# A nanobody against ribosomal protein bS6

The binder covers a patch of β-sheet on the small ribosomal subunit protein bS6 from Anaerolineae, together with a neighbouring helix and loop. The starting nanobody (VHH) lays CDR1 along a strand near the target's C-terminus, CDR2 beside the helix, and CDR3 across the face of the sheet. All structures here are computed, and every verdict on binding comes from a prediction rather than a measurement.

Target sequence: MRTYELTFIVATDVNEEELNGVVSQVQGWVEESSGKVVKTDHWGRRRLAYSIAEFNEGHYVSLDCELEQKALPELERNLKLAAHMLRYLLIRVGE

Starting nanobody: QVQLVESGGGLVQPGRSLRLSCAASGYTFIAYYDAWYRQAPGKQRELVASIDSDGSTEYADSVKGRFTISRDNGKNTVYLQMNSLKPEDTAVYYCNVGLGLYWGQGTQVTVSS

A model of the two together, with the target as the first chain:
Amino acid sequence: MRTYELTFIVATDVNEEELNGVVSQVQGWVEESSGKVVKTDHWGRRRLAYSIAEFNEGHYVSLDCELEQKALPELERNLKLAAHMLRYLLIRVGE
Amino acid sequence: QVQLVESGGGLVQPGRSLRLSCAASGYTFIAYYDAWYRQAPGKQRELVASIDSDGSTEYADSVKGRFTISRDNGKNTVYLQMNSLKPEDTAVYYCNVGLGLYWGQGTQVTVSS
């Protein structure tokens, strides 16, 4: 188990219920990999550094997670295929 | 606590080359999307090149065939190789990592006779 910070950007063409669904789906992928979501932070709607798929803003969400290193490839595969996901960043913390 | 150190800028003649570096410390990036931007005086900041953790790259039309973005994961460093430099490439170049959350301070590139 190591500590990770997963930040992701959700498209702004979703409503609040759809946004919460994406967040829950990501949390579920962490937990399905025998990981633990320690904290979820909604940073809100923020301007993107550049347009992604014609979006100029995105919903930023950050998870503090505990994960096994072997779980990361599956997690990233799921993130790449996720609906409404514009981008994600995965950082190993504590080193 | 992410720290970004950009280097490699300077004054060069047209047709010459420069290599920009952006070294990140404080975290280990596992999955990322890194980019170089530039901003000329009086202009908006524009995307120059981007690279994701799979190695997929995108380039602005104005730099295709001349600029190459690359990454050394062992050094946690992103590079921008700039060949055949033109006066219109003059700008402050910024590296951006962490989905717009972490920006370098910028390095000046000036292409002039």

Residues are numbered sequentially along each chain, without an antibody numbering scheme. Each mutant is made from, and compared with, the working design, meaning the best one so far.

## CDR1 and the CDR2 contact with the helix

G26A adds a methyl group near the start of CDR1, where the binder's glycine makes no steady contact with the target. The edit is predicted to diminish binding sharply. The mutant cannot be placed reliably on the target, and since the glycine has no lasting contact to lose, the contacts do not explain the result.

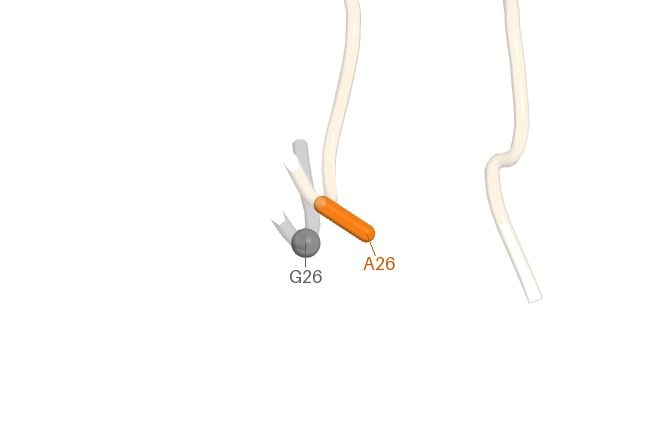
G26A laid onto the earlier pose, with the old side chain gray and the new one orange; target residues, blue in these close-ups, are too distant to appear here. Only one of the repeated predictions is pictured each time, with dashes for its possible hydrogen bonds; the description keeps to bonds found in a majority of the models.

D54E lengthens an acidic CDR2 side chain that forms a salt bridge with target K80 and lies close to the like charge of target E76. Predicted affinity is essentially unchanged. The glutamate keeps the bridge and rests against K80. Elsewhere, binder T28 gains a hydrogen bond to the backbone of target E95, while binder S53 loses its bond to E76. The edit is not kept.

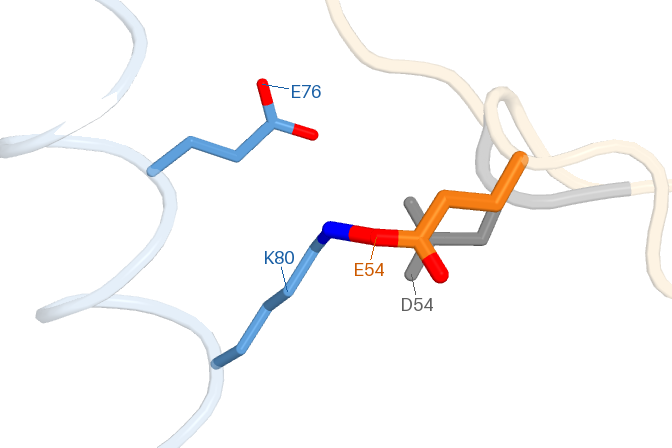
D54E beside target E76 and K80.

D54S removes the charge at the same position, and with it both the attraction to target K80 and the repulsion from E76. The mutant is expected to bind about as well as the working design, which stays in place. Serine only grazes K80. The two charge effects may roughly cancel, or the salt bridge may simply be worth little.

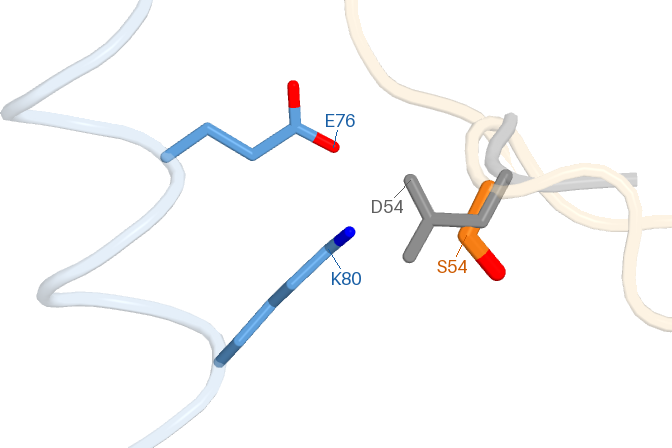
D54S with target E76 and K80.

I30T puts a smaller, polar side chain into CDR1, where the isoleucine packs against target Y4, L90 and R92 and shares a backbone hydrogen bond with L90. The modelled interface deteriorates, and no dependable pose emerges. Threonine is β-branched like isoleucine but offers less nonpolar surface, so it probably covers this patch less well.

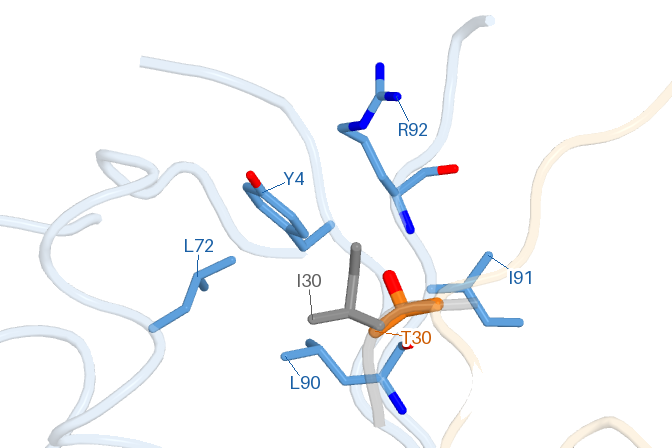
I30T laid onto the earlier pose, near target Y4, L90 and R92.

D54N swaps the aspartate between target E76 and K80 for a neutral amide of similar shape. Predicted affinity holds steady, and the working design remains the starting sequence. Asparagine hydrogen-bonds to K80, while binder S53 loses its bond to E76. With glutamate, serine and asparagine all tolerated, position 54 appears to need no charge.

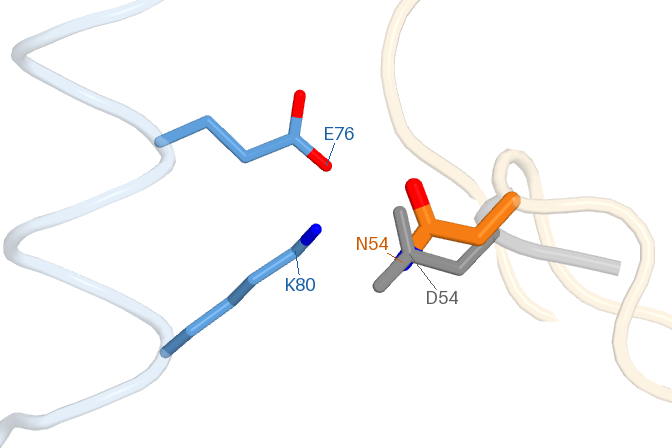
D54N next to target E76 and K80.

## CDR3 on the sheet and CDR1 beside the helix

L101I moves the branch point of a CDR3 side chain that packs against target W43 and Y60. The edit is expected to leave affinity much as it is. Isoleucine touches the same two rings, which suggests that the exact shape matters little between these isomers. The bond from binder S53 to target E76 again disappears, and the edit is not carried forward.

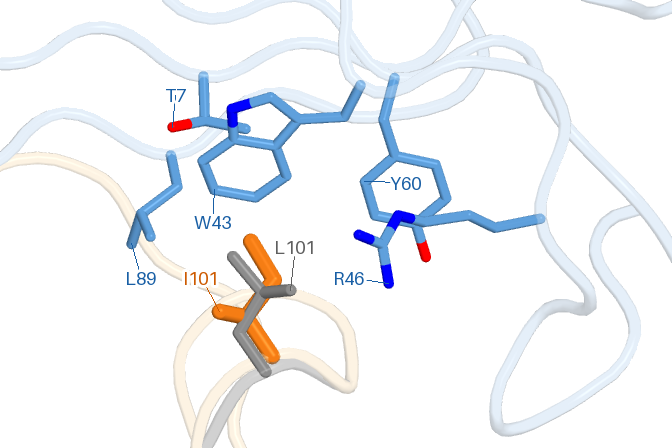
L101I among target T7, W43, Y60 and L89.

A31Y+Y33D+L99M changes two loops at once. In CDR1, A31 touches target E76 and Y88 and bonds to L90 through the backbone, while Y33 packs against and hydrogen-bonds to target Y50 and R87. In CDR3, L99 lies on target T7, I9, R87, Y88 and L89, with a backbone hydrogen bond to Y60. The combination is predicted to boost binding and becomes the working design.

Binder Y31 keeps the alanine's contacts, adds packing on target L72 and L90, and hydrogen-bonds to the L72 backbone. Binder D33 forms a salt bridge with target R87 and still bonds to Y50. Binder M99 retains I9, R87 and the Y60 bond but shifts toward the target loop, touching L48, Y50 and I52 and pairing with the backbone of A49. Binder Y37 also gains a bond to that backbone, while W103 loses touch with A49. Fuller packing and charge pairing could both help, but this mutant cannot divide the credit among its edits.

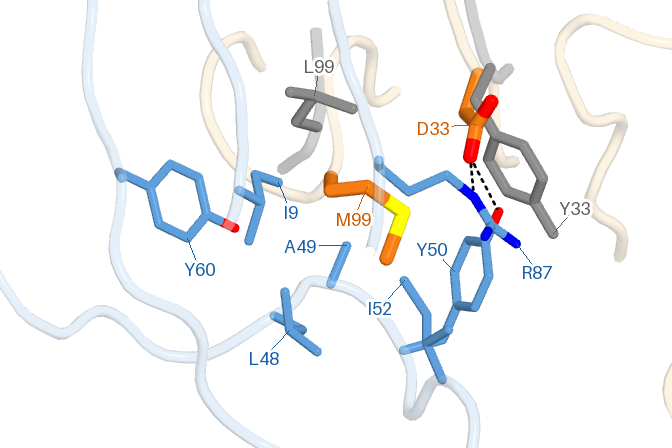
L99M and Y33D with target I9, L48, A49, Y50, I52, Y60 and R87.

Y31W enlarges the binder ring that packs against target L72, E76, Y88 and L90 and bonds to the L72 backbone. Predicted affinity increases, and the tryptophan joins the working design. It gives up the bond to L72 but keeps the packing, reaches target L75 and L79, and hydrogen-bonds to E76. The indole likely fills the leucine-lined pocket between helix and strand more completely, while its NH suits the acidic rim.

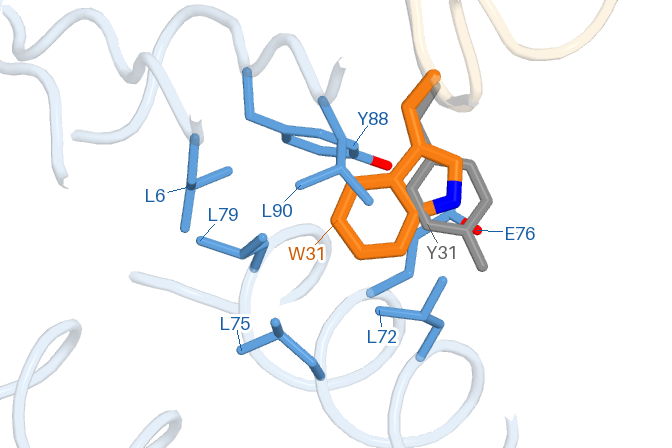
Y31W surrounded by target L72, L75, E76, L79, Y88 and L90.

## CDR1 along the strand, with its neighbouring loops

F29E+W31Y+D54N alters the phenylalanine lying on target L89 and I91, the tryptophan in the leucine pocket, and the aspartate paired with target K80. The mutant is expected to be a much weaker binder. E29 only brushes target L90 and I91, Y31 falls short of L75 and L79, and N54 hardly reaches K80. Binder M99 also loses its backbone bond to target A49. Tyrosine has already ranked below tryptophan at 31, whereas D54N was neutral in the starting design. A charge on the nonpolar strand surface plausibly adds to the loss, though F29E is not tested alone.

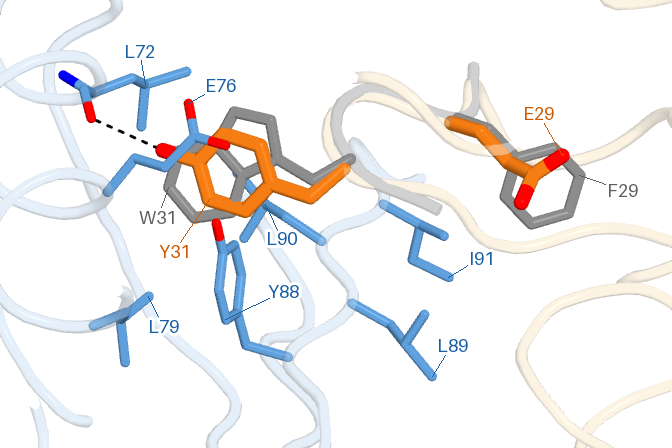
W31Y and F29E near target L72, E76, L79, Y88, L89 and I91.

G26K places a long, charged side chain on the CDR1 glycine, which still has no steady target contact. The modelled interface is about as good as before, so the working design keeps glycine. The lysine's only contact is a backbone hydrogen bond with target G94. Position 26 can therefore accept a side chain, at least in this design, and the earlier alanine result remains unexplained.

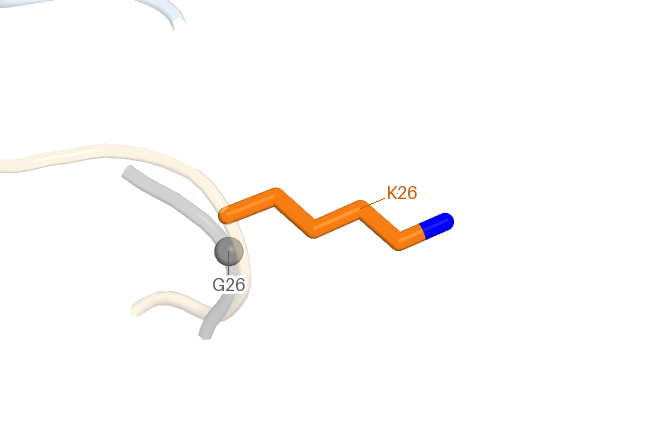
G26K, with no target residue close enough to be drawn.

F29W+D54K+G98D enlarges the ring on target L89 and I91, reverses the charge facing target K80, and puts an acid on a CDR3 glycine that skims target Y60 and L89. These edits are expected to reduce affinity greatly. W29 keeps only I91, K54 has no lasting contact, and D98 presses against L89. Binder I30 picks up target I91, but M99 loses its backbone bond to target A49. A carboxylate against leucine, repulsion between lysines or an ill-fitting ring could each contribute, and their effects cannot be separated.

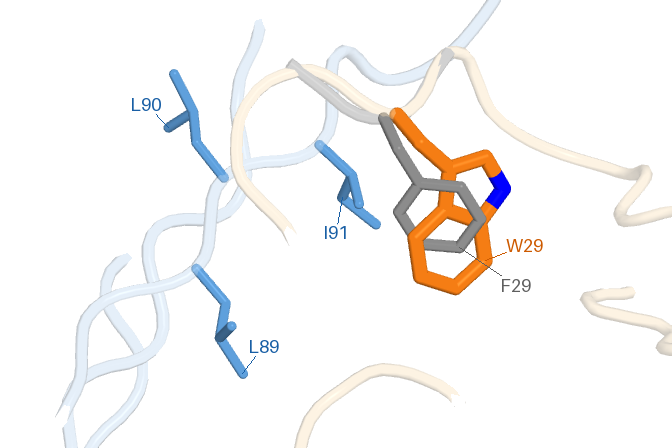
F29W beside target L89, L90 and I91.

M99G strips away the CDR3 side chain that packs against target I9, L48, Y50, I52 and R87, at a position whose backbone bonds to target A49 and Y60. Predicted affinity decreases. Glycine makes only glancing contacts, and both hydrogen bonds are gone. The methionine probably supplies nonpolar packing and also helps hold the backbone where it can bond.

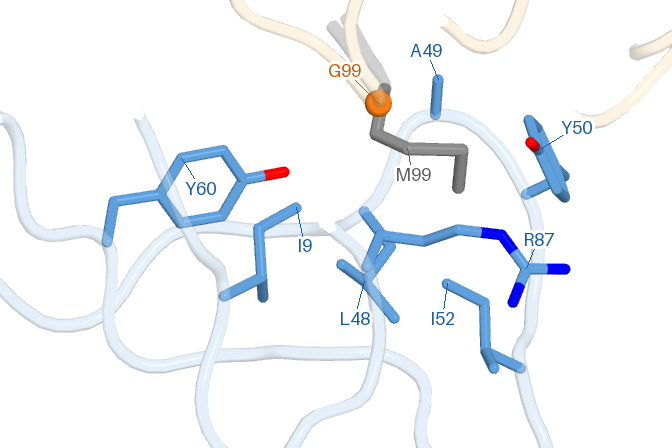
M99G with target I9, L48, A49, Y50, I52, Y60 and R87.

F29E+W31E+S50N replaces both the phenylalanine on target L89 and I91 and the pocket tryptophan with acids, and changes a CDR2 serine that touches target Y50. The modelled interface deteriorates severely. E29 scarcely contacts target L90. E31 keeps its backbone bond and its packing on target Y88, but loses the leucine packing and sits near the like charge of E76. Binder N50 still touches target Y50, while M99 again loses its bond to target A49. Trading aromatic packing for charge is the likeliest cause, although no single edit is isolated.

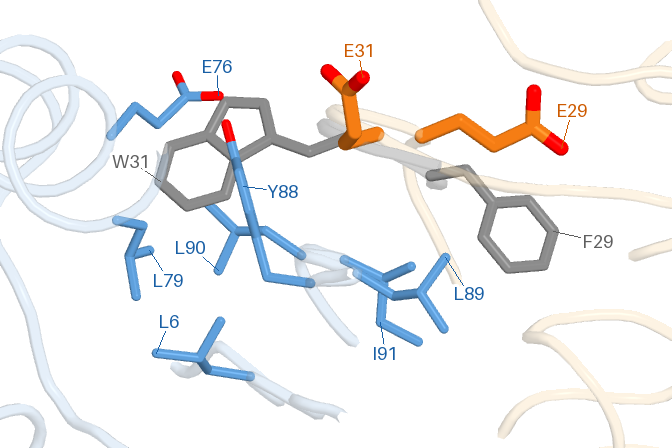
W31E and F29E near target E76, L79, Y88, L89, L90 and I91.

## The sheet face and the strand from R87 to I91

L101A shortens the CDR3 leucine, which in the working design rests on target T7 and Y60. The mutant is expected to be a stronger binder and takes over as the working design. Alanine touches target W43, as does binder Y102 now. Binder V2 reaches target I91 and T28 bonds to the backbone of target G94, though M99 loses contact with target I9. Since isoleucine made little difference earlier, reduced bulk may be what lets the surrounding residues settle against the target.

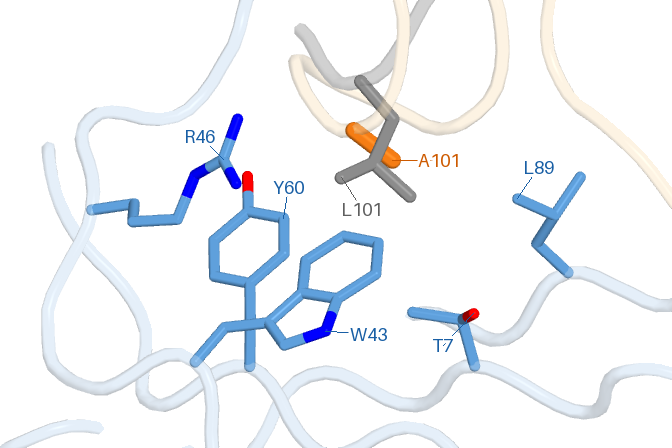
L101A among target T7, W43, Y60 and L89.

D33S removes the CDR1 carboxylate that forms a salt bridge with target R87. The edit is predicted to diminish binding. Serine makes only slight contact with target Y50. Binder D52 takes up a salt bridge with R87, but this apparently does not compensate, which suggests that an acid is better placed at position 33.

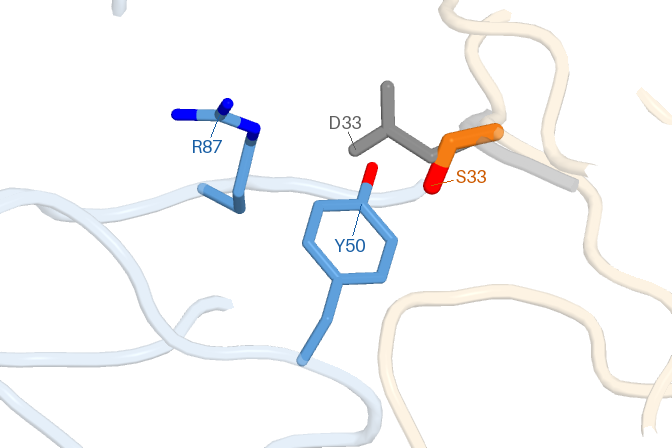
D33S with target Y50 and R87.

F29S replaces the CDR1 ring, now packed against target I91, with a small polar side chain. Predicted affinity decreases steeply, and the mutant has no reliable pose. This single edit suggests that the phenylalanine matters more than its limited contacts imply, perhaps by covering the nonpolar strand surface and bracing CDR1. That reading fits the earlier combinations that altered it.

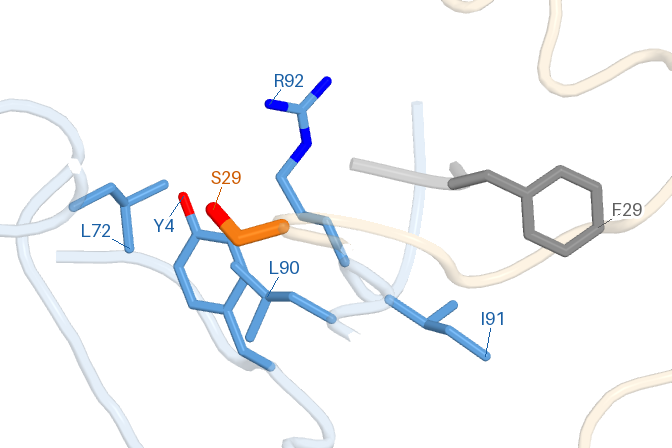
F29S laid onto the earlier pose, near target L90, I91 and R92.

## The whole interface

The best design is the L101A mutant, which differs from the start by A31W+Y33D+L99M+L101A. It is expected to be a much stronger binder than the starting nanobody, and its interface is modelled with confidence.

Final nanobody: QVQLVESGGGLVQPGRSLRLSCAASGYTFIWYDDAWYRQAPGKQRELVASIDSDGSTEYADSVKGRFTISRDNGKNTVYLQMNSLKPEDTAVYYCNVGMGAYWGQGTQVTVSS

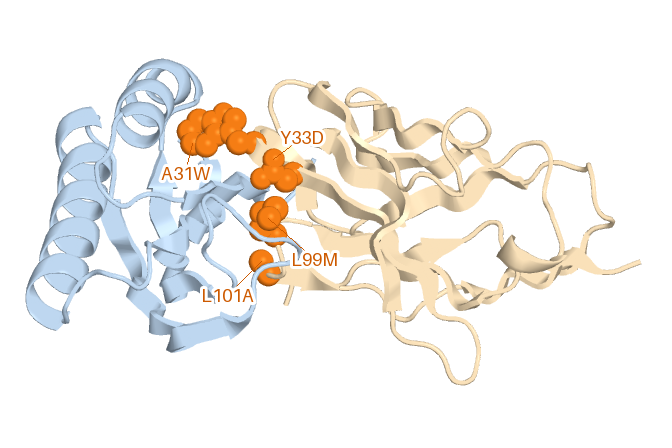
The final complex, with the target pale blue, the binder pale orange and the side chains that differ from the start as orange spheres.

The predictions favor a binder whose CDR1 pairs with the target's strand, through backbone hydrogen bonds from binder positions 28, 30 and 31 to target R92 and L90. Nonpolar side chains support this pairing: phenylalanine at 29 against target I91, and isoleucine at 30 against L90 and R92. Position 31 does best with tryptophan, which fills the pocket of target L72, L75, L79, Y88 and L90 and bonds to E76. Position 33 favors an acid facing target R87.

In CDR3, the predictions favor a long nonpolar side chain such as methionine at 99, against target L48, Y50 and I52, and a small one such as alanine at 101, beside target W43. Binder position 54 accepts acidic or neutral polar residues, and position 26 gives mixed results that argue for keeping glycine. The changes to avoid are small polar residues at 29 or 30, acids against the nonpolar strand or in the leucine pocket, loss of the charge at 33, and removal of the side chain at 99.